The starting design is an antibody Fv modelled against a DUF6883 domain-containing protein from Dethiosulfovibrio, possibly a single domain of it. Its heavy chain lies across the target's strands and an adjoining loop, while its light chain meets a neighbouring helix. All structures and outcomes here are computed, and none comes from an experiment.

Target sequence: MASLNNLTIEIPEAKIFRYALNEQHPSGKHKAFVFESVLGFNSSNGDKLIEKIKAAVLQNVDRLTEKGRTPDGSLRYELILEIEGENGRVAKVLTAWQKIGSTLRLVTIHVCKNR

Starting design: VH: QVQLQQPGAELVKPGASVKLSCKASGYNFDYYAMHWVKQRPGRGLEWIGRIAPEYGTAKYNEKFKSKATLTVDKPSSTAYMQLSSLTSEDSAVYYCARYSGYPPGRLSYWGQGTTLTVSS VL: QAVVTQESALTTSPGETVTLTCRSSTGAVTTFNNANWVQEKPDHLFTGLIGGTSSRQPGVPARFSGSLIGDKAALTITGAQTEDEAIYFCALRYNGHTVFGGGTKLTVL

Folding the sequences together gives this model.
């Protein structure tokens, strides 16, 4: 298996601000509602969500689960993180990643339904 | 209104274990992390750890990892901290605390504290 | 393990402005550290003052303000009063855990 040590974590701002926390996005608006209602994240504090996910994935690299390959051949990983939100609530967040060299790039996030 | 209820005092002998309780009311206990804090008289505060009641998962200050065990009983909305192998250094006031949900990020809710005395 | 450092003691006078600081051993304090300030009065009364760096709790007098100054979190009391004599703790958050400073004893003479 490829080494998962010394990874660089990349979270594109568009995945967060234009999609996951964007109440106006046609397909992402339900995610934005859930992130705000469950964890208190919205477009005004989305930088804190980015930092929490970066810190959490780096602390949980050993639990990354390989999920096959992207169409370009890159390995895909998933990791469910316990995130304490800005409102003090704790919920599981699924994070999906693509590994590009030593960089783990975020593909998607969502709050897990099964509490 | 959020309330965190703790017993006022506990007296225990060295070498024993004690299980301190924190009964929560006025909110959904399962959703919010419960934090534990130690205060020795005339000294600072020390964060012991916190537990996520929904999942039963705890994070600890490394200093307390071998001393404290955090658990919850969700049906009774009660958090517990067990302290093992008690010594006089464990004599302190122990608080449970919770951060505010809105506005977020404030250490707003504190129990009244339990004064633990470890004496022979 | 992060260490949070505060002045051990400060002395001020009624009407003066005093600033208490809170330093992190890991680097500059940012809004991600969610700085909180808690007051302990001599009668063992705890009162949360500030959270989220600068967010004042309800009922806390406006003379208390929180900020970031340089690399540190700061609690500023503008126009200190005799009842402000207390011990002040800061707390900084790191990756899901909280570290308290040692507390600053403020004397108002």
């Amino acid at each position: 298996m490829a080494s998962l040590n010394n990874l660089t974590i990349e979270i594109p701002e568009a995945k967060i601000f234009r999609y996951a926390l964007n109440e106006q996005h046609p397909s992402g608006k339900h995610k934005a509602f859930v992130f705000e209602s469950v964890l208190g994240f919205n477009s005004s504090n989305g930088d804190k969500l980015i930092e929490k996910i970066k810190a959490a994935v780096l602390q949980n690299v050993d639990r990354l689960t390989e999920k096959g390959r992207t169409p370009d051949g890159s390995l895909r990983y998933e990791l469910i993180l316990e995130i304490e939100g800005e409102n003090g609530r704790v919920a599981k967040v699924l994070t999906a990643w693509q590994k590009i060299g030593s960089t783990l790039r975020l593909v998607t996030i969502h709050v897990c339904k099964n509490r | 209104q959020v309330q965190l209820q703790q017993p006022g005092a506990e007296l225990v002998k060295p070498g024993a274990s004690v299980k301190l309780s924190c009964k929560a009311s006025g909110y959904n206990f399962d959703y919010y992390a419960m934090h534990w804090v130690k205060q020795r008289p005339g000294r600072g505060l020390e964060w012991i750890g916190r537990i996520a009641p929904e999942y039963g998962t705890a994070k600890y200050n490394e200093k307390f990892k071998s001393k404290a065990t955090l658990t919850v009983d969700k049906p009774s909305s009660t958090a517990y901290m067990q302290l093992s192998s008690l010594t006089s250094e464990d004599s302190a006031v122990y608080y449970c605390a919770r951060y505010s949900g809105y506005p977020p990020g404030r250490l707003s809710y504190w129990g009244q504290g339990t004064t633990l005395t470890v004496s022979s | 393990q992060a260490v949070v450092t505060q002045e051990s003691a400060l002395t001020t006078s009624p009407g003066e402005t005093v600033t208490l600081t809170c330093r992190s051993s890991t680097g500059a304090v940012t809004t991600f550290n969610n700085a909180n300030w808690v007051q302990e009065k001599p009668d063992h009364l705890f009162t949360g003052l500030i959270g989220g760096t600068s967010s004042r709790q309800p009922g806390v007098p406006a003379r208390f303000s929180g900020s970031l100054i340089g690399d540190k979190a700061a609690l500023t009391i503008t126009g200190a009063q005799t009842e402000d004599e207390a011990i002040y703790f800061c707390a900084l958050r790191y990756n899901g855990h909280t570290v308290f400073g040692g507390g600053t004893k403020l004397t108002v003479l």

Residues are numbered sequentially along each chain, not by an antibody scheme. Heavy-chain Tyr31 and Tyr32 rest against target Arg89, and Tyr31 makes a backbone hydrogen bond with target Val90. Heavy-chain Tyr55 covers target Glu82 and Val90 through Lys92. Light-chain Phe32 lies on the helix, and light-chain Arg93 forms a salt bridge with target Glu84 while sitting near target Lys52. Each variant is compared with the parent, the best design so far.

The first variant, heavy-chain Y31D/Y32F/P104S, is predicted to bind worse. The original residues touch target Gly88, Arg89, Val90 and Glu86, but the variant cannot be placed reliably. Aspartate looks like a natural partner for Arg89, yet it offers much less surface than tyrosine. No single edit can be blamed.

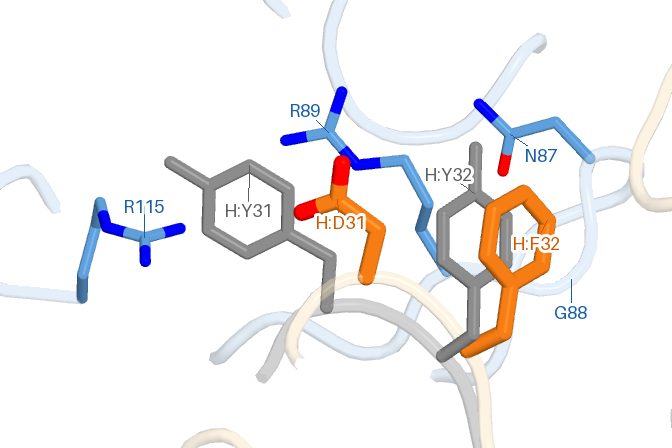
Heavy-chain Y31D/Y32F is overlaid on the parent's pose near target Asn87, Gly88, Arg89 and Arg115, with old side chains gray, new ones orange and target residues blue. Only one of the repeated predictions is pictured each time, with dashes for its possible hydrogen bonds; the description keeps to bonds found in a majority of the models.

Heavy-chain Y31Q/P104H with light-chain R93N is also predicted to bind worse, again without a trustworthy pose. It removes both the ring beside target Arg89 and the charge paired with target Glu84, and either loss could matter. The starting design remains the parent.

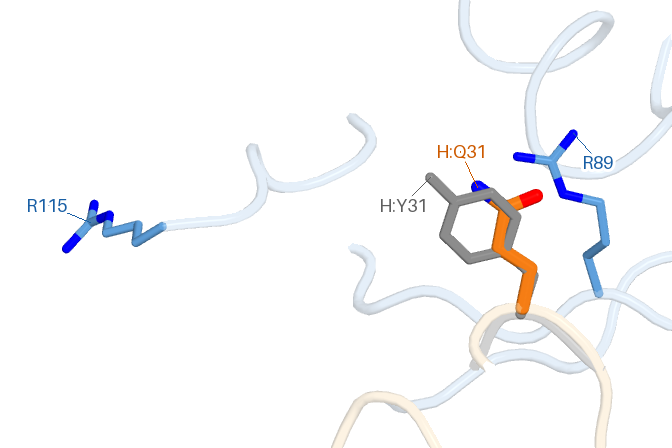
Heavy-chain Y31Q is shown with target Arg89 and Arg115.

Combining heavy-chain Y102Q with light-chain N95R gives better predicted binding, and both edits are kept. In CDR-H3, Tyr102 has no steady contact, whereas glutamine grazes target Glu86 and Asn87. Heavy-chain Pro103 now settles against those residues as Pro104 loses its contact with Glu86. In CDR-L3, the longer Arg95 rests on target Ala55, which asparagine only brushes. Either loop could supply the gain.

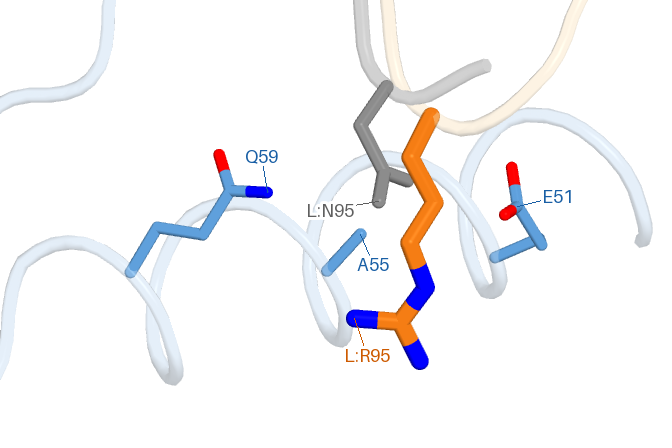
Light-chain N95R is shown with target Glu51, Ala55 and Gln59.

Light-chain F32L, on its own, is predicted to bind better and joins the parent. Leucine touches the same helix residues as phenylalanine: target Asp47, Lys48 and Glu51. Charged side chains have nonpolar stems, and a smaller aliphatic group may fit among them more easily than a ring. Heavy-chain Glu54 and Tyr55 also gain contacts with target Asn114, suggesting a small shift of the whole Fv.

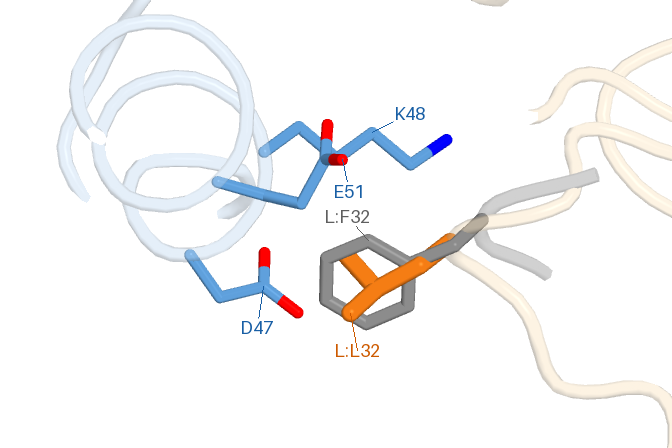
Light-chain F32L is shown with target Asp47, Lys48 and Glu51.

Predicted binding is better again with heavy-chain Y31V and light-chain R93L, which are carried forward. Val31 keeps the contact with target Arg89 and the backbone bond to Val90, so neither needs a ring. Leu93 gives up a salt bridge, by now with target Glu86, but also removes a positive charge near target Lys52. The contacts do not show which edit helps.

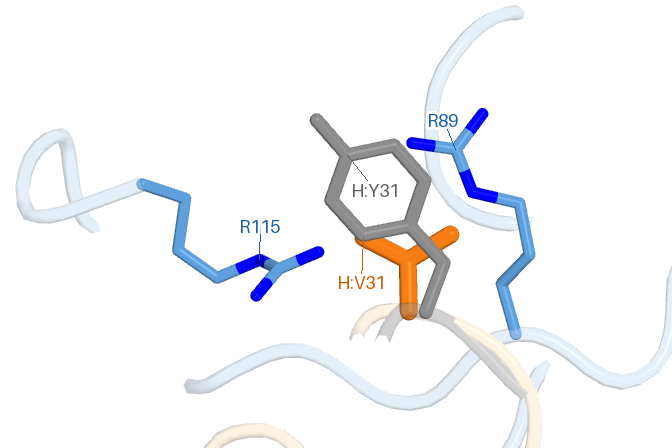
Heavy-chain Y31V is shown with target Arg89 and Arg115.

Heavy-chain P103R/P104F is predicted to bind far worse and is dropped. Where Pro103 touches target Gly40 and Glu86, arginine lies along Gly40, Asn42 and Asn45 and forms a salt bridge with Glu36. Phe104, like the proline before it, makes only glancing contact. Meanwhile heavy-chain Gly105 loses its backbone hydrogen bond with target Glu86, a loss that may outweigh the new contacts.

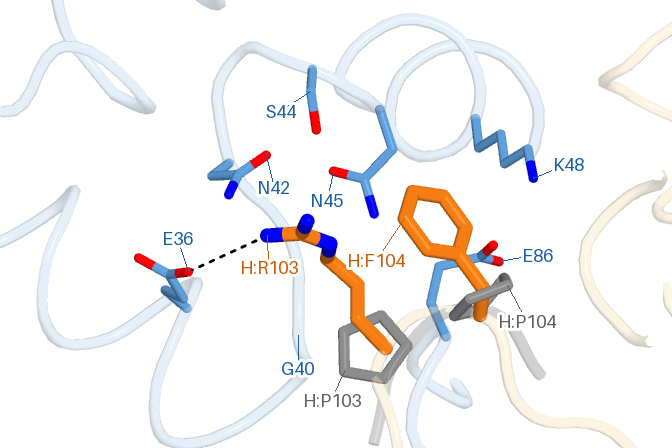
Heavy-chain P103R/P104F is shown with target Glu36, Gly40, Asn42, Ser44, Asn45, Lys48 and Glu86.

The same heavy-chain P103R/P104F, together with light-chain L93R, is predicted to bind better than the parent and replaces it. Arg103 lies against target Gly40 and Asn42 and hydrogen-bonds to Ser44, while Phe104 only skims Glu86. The restored Arg93 pairs with target Glu86, despite the nearby target Lys48 and Lys52, and the Gly105 bond survives.

Only light-chain position 93 separates this variant from the previous one, so arginine there makes the difference for this version of CDR-H3. It may hold Glu86 where the loop can meet it. An edit's value can depend on its neighbours.

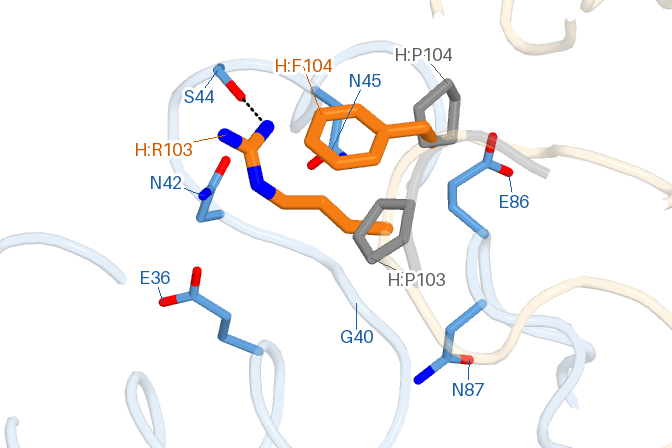
Heavy-chain P103R/P104F is shown with target Glu36, Gly40, Asn42, Ser44, Asn45, Glu86 and Asn87.

Heavy-chain Y32F with light-chain L32I/R95S is predicted to bind better, and becomes the parent. Heavy-chain Phe32 still covers target Gly88 and Arg89 without the hydroxyl, and light-chain Ile32 keeps leucine's helix contacts. Ser95 trades the contact with target Ala55 for a hydrogen bond to Glu51, a plausible source of the gain, though it is not isolated. Heavy-chain Tyr55 loses its hydrogen bond to the backbone of target Lys92.

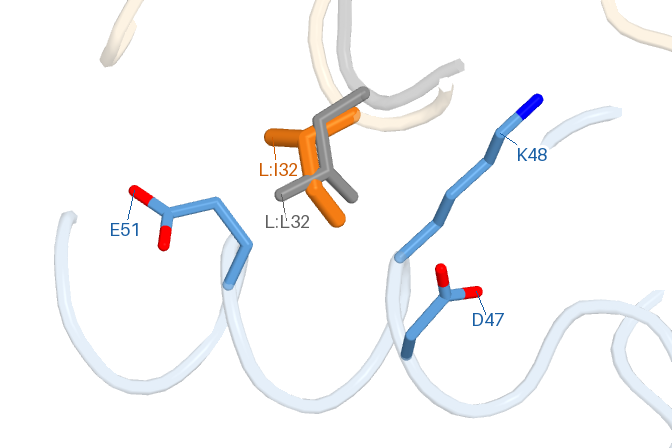
Light-chain L32I is shown with target Asp47, Lys48 and Glu51.

With heavy-chain T57L/R103N/G105A, predicted binding is far worse. Leu57 in CDR-H2 still touches target Glu82 but cannot make threonine's hydrogen bond to it. Asn103 finds hydrogen bonds to target Glu36 and Gly40, and Ala105 presses against Glu86. However, heavy-chain Tyr99 leaves target Gly88, and Gly101 loses its backbone bond with target Asn87, suggesting that CDR-H3 sits less well.

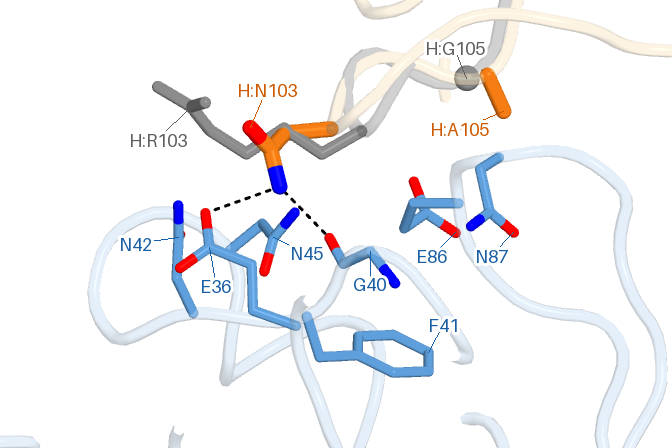
Heavy-chain R103N/G105A is shown with target Glu36, Gly40, Phe41, Asn42, Asn45, Glu86 and Asn87.

Heavy-chain V31Y/Q102Y/R103P restores three starting residues and is predicted to bind far worse. Tyr31 makes the same contacts as valine. Tyr102 reaches target Glu36 and Gly40, while Pro103 keeps a backbone bond to Asn45 but loses arginine's contact with Gly40. The Tyr99 and Gly101 contacts disappear again, pointing to the same disturbance of CDR-H3.

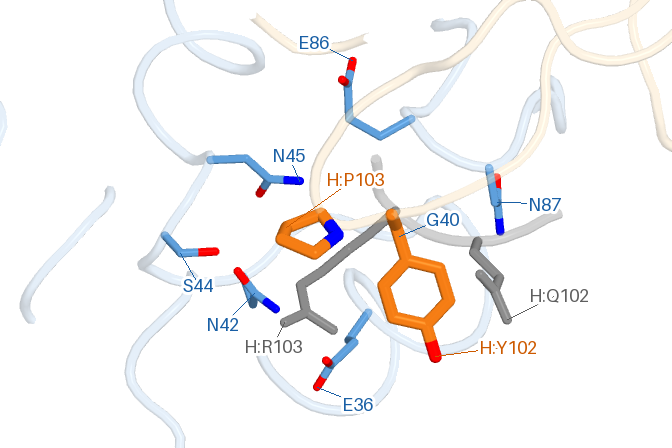
Heavy-chain Q102Y/R103P is shown with target Glu36, Gly40, Asn42, Ser44, Asn45, Glu86 and Asn87.

For heavy-chain T57H/R103Q/G105H, the prediction is far worse binding, with no dependable pose. The edits remove the hydroxyl that bonds to target Glu82, shorten the side chain beside Gly40 and put a ring where glycine approaches Glu86. Crowding is plausible but cannot be confirmed.

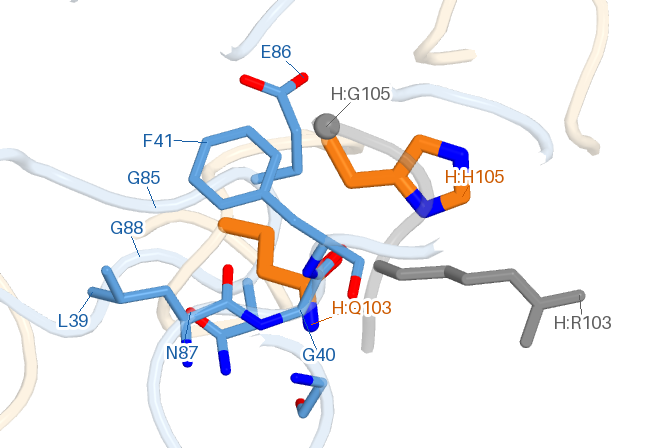
Heavy-chain R103Q/G105H is overlaid on the parent's pose near target Glu36, Leu39, Gly40, Phe41 and Gly85 through Gly88.

Heavy-chain V31E/L107F with light-chain I32A is predicted to bind far worse, and its placement is uncertain. Leu107 has no steady target contact, so phenylalanine there might act on the loop's shape. Alanine removes most of the side chain that meets the helix. Glu31, like the earlier aspartate and glutamine, puts a polar group beside target Arg89, though none of these is tested alone.

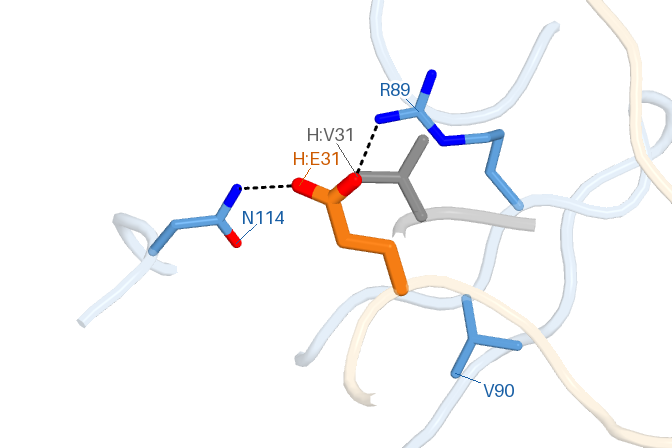
Heavy-chain V31E is shown with target Arg89, Val90 and Asn114.

Pairing heavy-chain G101P with light-chain I32R yields far worse predicted binding and no reliable pose. Proline restricts the backbone and lacks an amide hydrogen, so it could disrupt Gly101's bond with target Asn87. Arginine might pair with target Asp47 or Glu51, but it also brings positive charge toward Lys48.

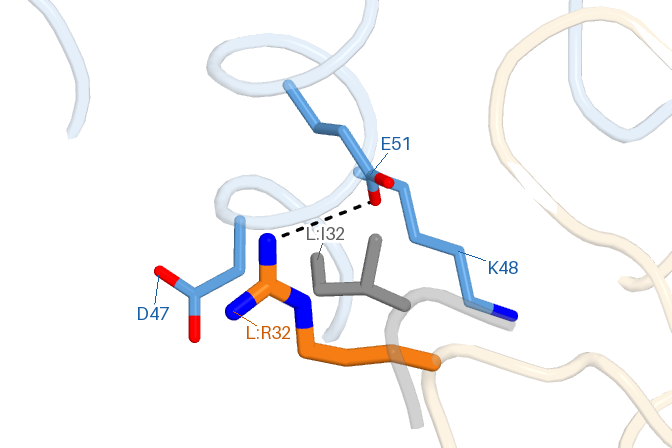
Light-chain I32R is shown with target Asp47, Lys48 and Glu51.

The single edit heavy-chain G105L is predicted to bind far worse. Leucine keeps the backbone bond with target Glu86 and adds side-chain contact there. Although new polar contacts form elsewhere, heavy-chain Ala33, Tyr99 and Arg103 lose contacts with target Glu84, Gly88 and Asn45, respectively. A side chain at 105 probably pushes the surfaces out of register, which also fits the alanine and histidine variants.

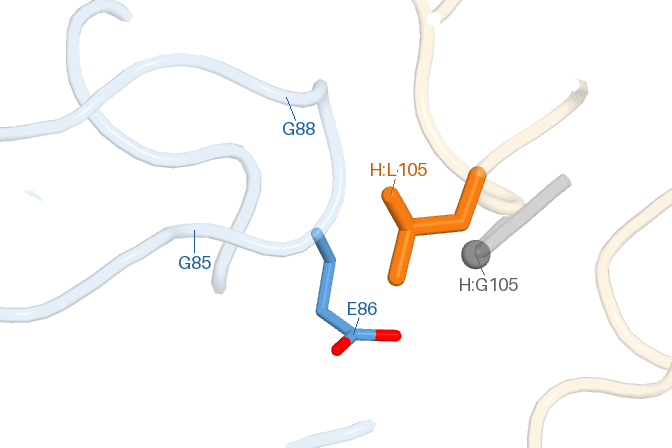
Heavy-chain G105L is shown with target Gly85, Glu86 and Gly88.

Heavy-chain R103P with light-chain N34D is predicted to bind far worse. Asp34 turns asparagine's hydrogen bond with target Lys48 into a salt bridge, but places a negative charge near target Glu86. Pro103 only brushes Gly40, and the Gly105 backbone bond with Glu86 is lost. Charge repulsion and a reshaped CDR-H3 could both contribute.

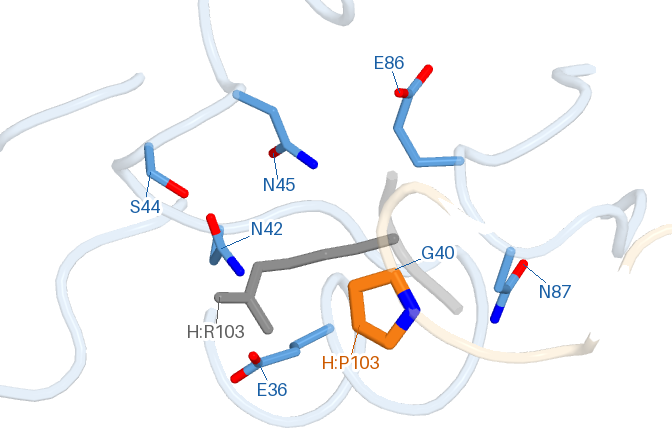
Heavy-chain R103P is shown with target Glu36, Gly40, Asn42, Ser44, Asn45, Glu86 and Asn87.

Far worse binding is predicted for heavy-chain F32W/R103S, which cannot be placed with confidence. Tryptophan may be too large for the spot against target Gly88 and Arg89, and serine may be too short to replace arginine against Gly40.

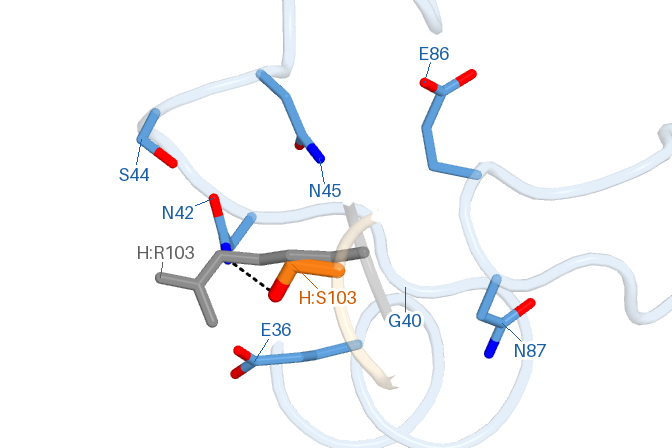
Heavy-chain R103S is shown with target Glu36, Gly40, Asn42, Ser44, Asn45, Glu86 and Asn87.

The best design overall carries heavy-chain Y31V/Y32F/Y102Q/P103R/P104F and light-chain F32I/N95S. It is predicted to bind far better than the start, with a confidently modelled interface.

Final design: VH: QVQLQQPGAELVKPGASVKLSCKASGYNFDVFAMHWVKQRPGRGLEWIGRIAPEYGTAKYNEKFKSKATLTVDKPSSTAYMQLSSLTSEDSAVYYCARYSGQRFGRLSYWGQGTTLTVSS VL: QAVVTQESALTTSPGETVTLTCRSSTGAVTTINNANWVQEKPDHLFTGLIGGTSSRQPGVPARFSGSLIGDKAALTITGAQTEDEAIYFCALRYSGHTVFGGGTKLTVL

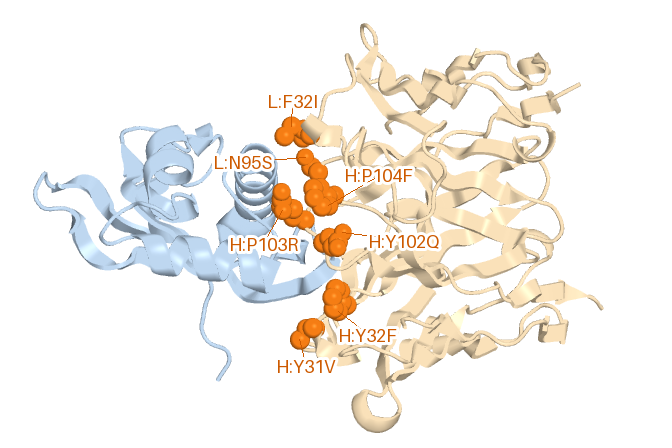
The whole final complex shows the target in pale blue and the binder in pale orange, with side chains that differ from the start as orange spheres.

The predictions favor a binder that meets the backbone of target Glu86 through Val90 closely, using hydrogen bonds from heavy-chain Val31, Ala33, Gly101 and Gly105. Glycine at 105 has direct support, while the case for glycine at 101 is less certain. Beside target Arg89, they favor a compact nonpolar residue at heavy-chain 31 and a single aromatic ring at 32. Heavy-chain Tyr55 covers the strand, and Arg103 lies against target Gly40; every variant replacing that arginine fares far worse, though always with other edits.

In the favored model, the target's acidic residues have polar partners: heavy-chain Thr57 for Glu82, heavy-chain His35 and Arg50 for Glu84, and light-chain Arg93 for Glu86, which matters with the final CDR-H3. The helix suits a medium aliphatic residue at light-chain 32, with neutral hydrogen bonds from light-chain Asn34 to Lys48 and Ser95 to Glu51.

The predictions argue against bulk at heavy-chain 105 and, more tentatively, against polar residues at heavy-chain 31, alanine or arginine at light-chain 32, and negative charge near target Glu86. New side-chain contacts are a poor trade when they cost CDR-H3 its backbone bonds to the target.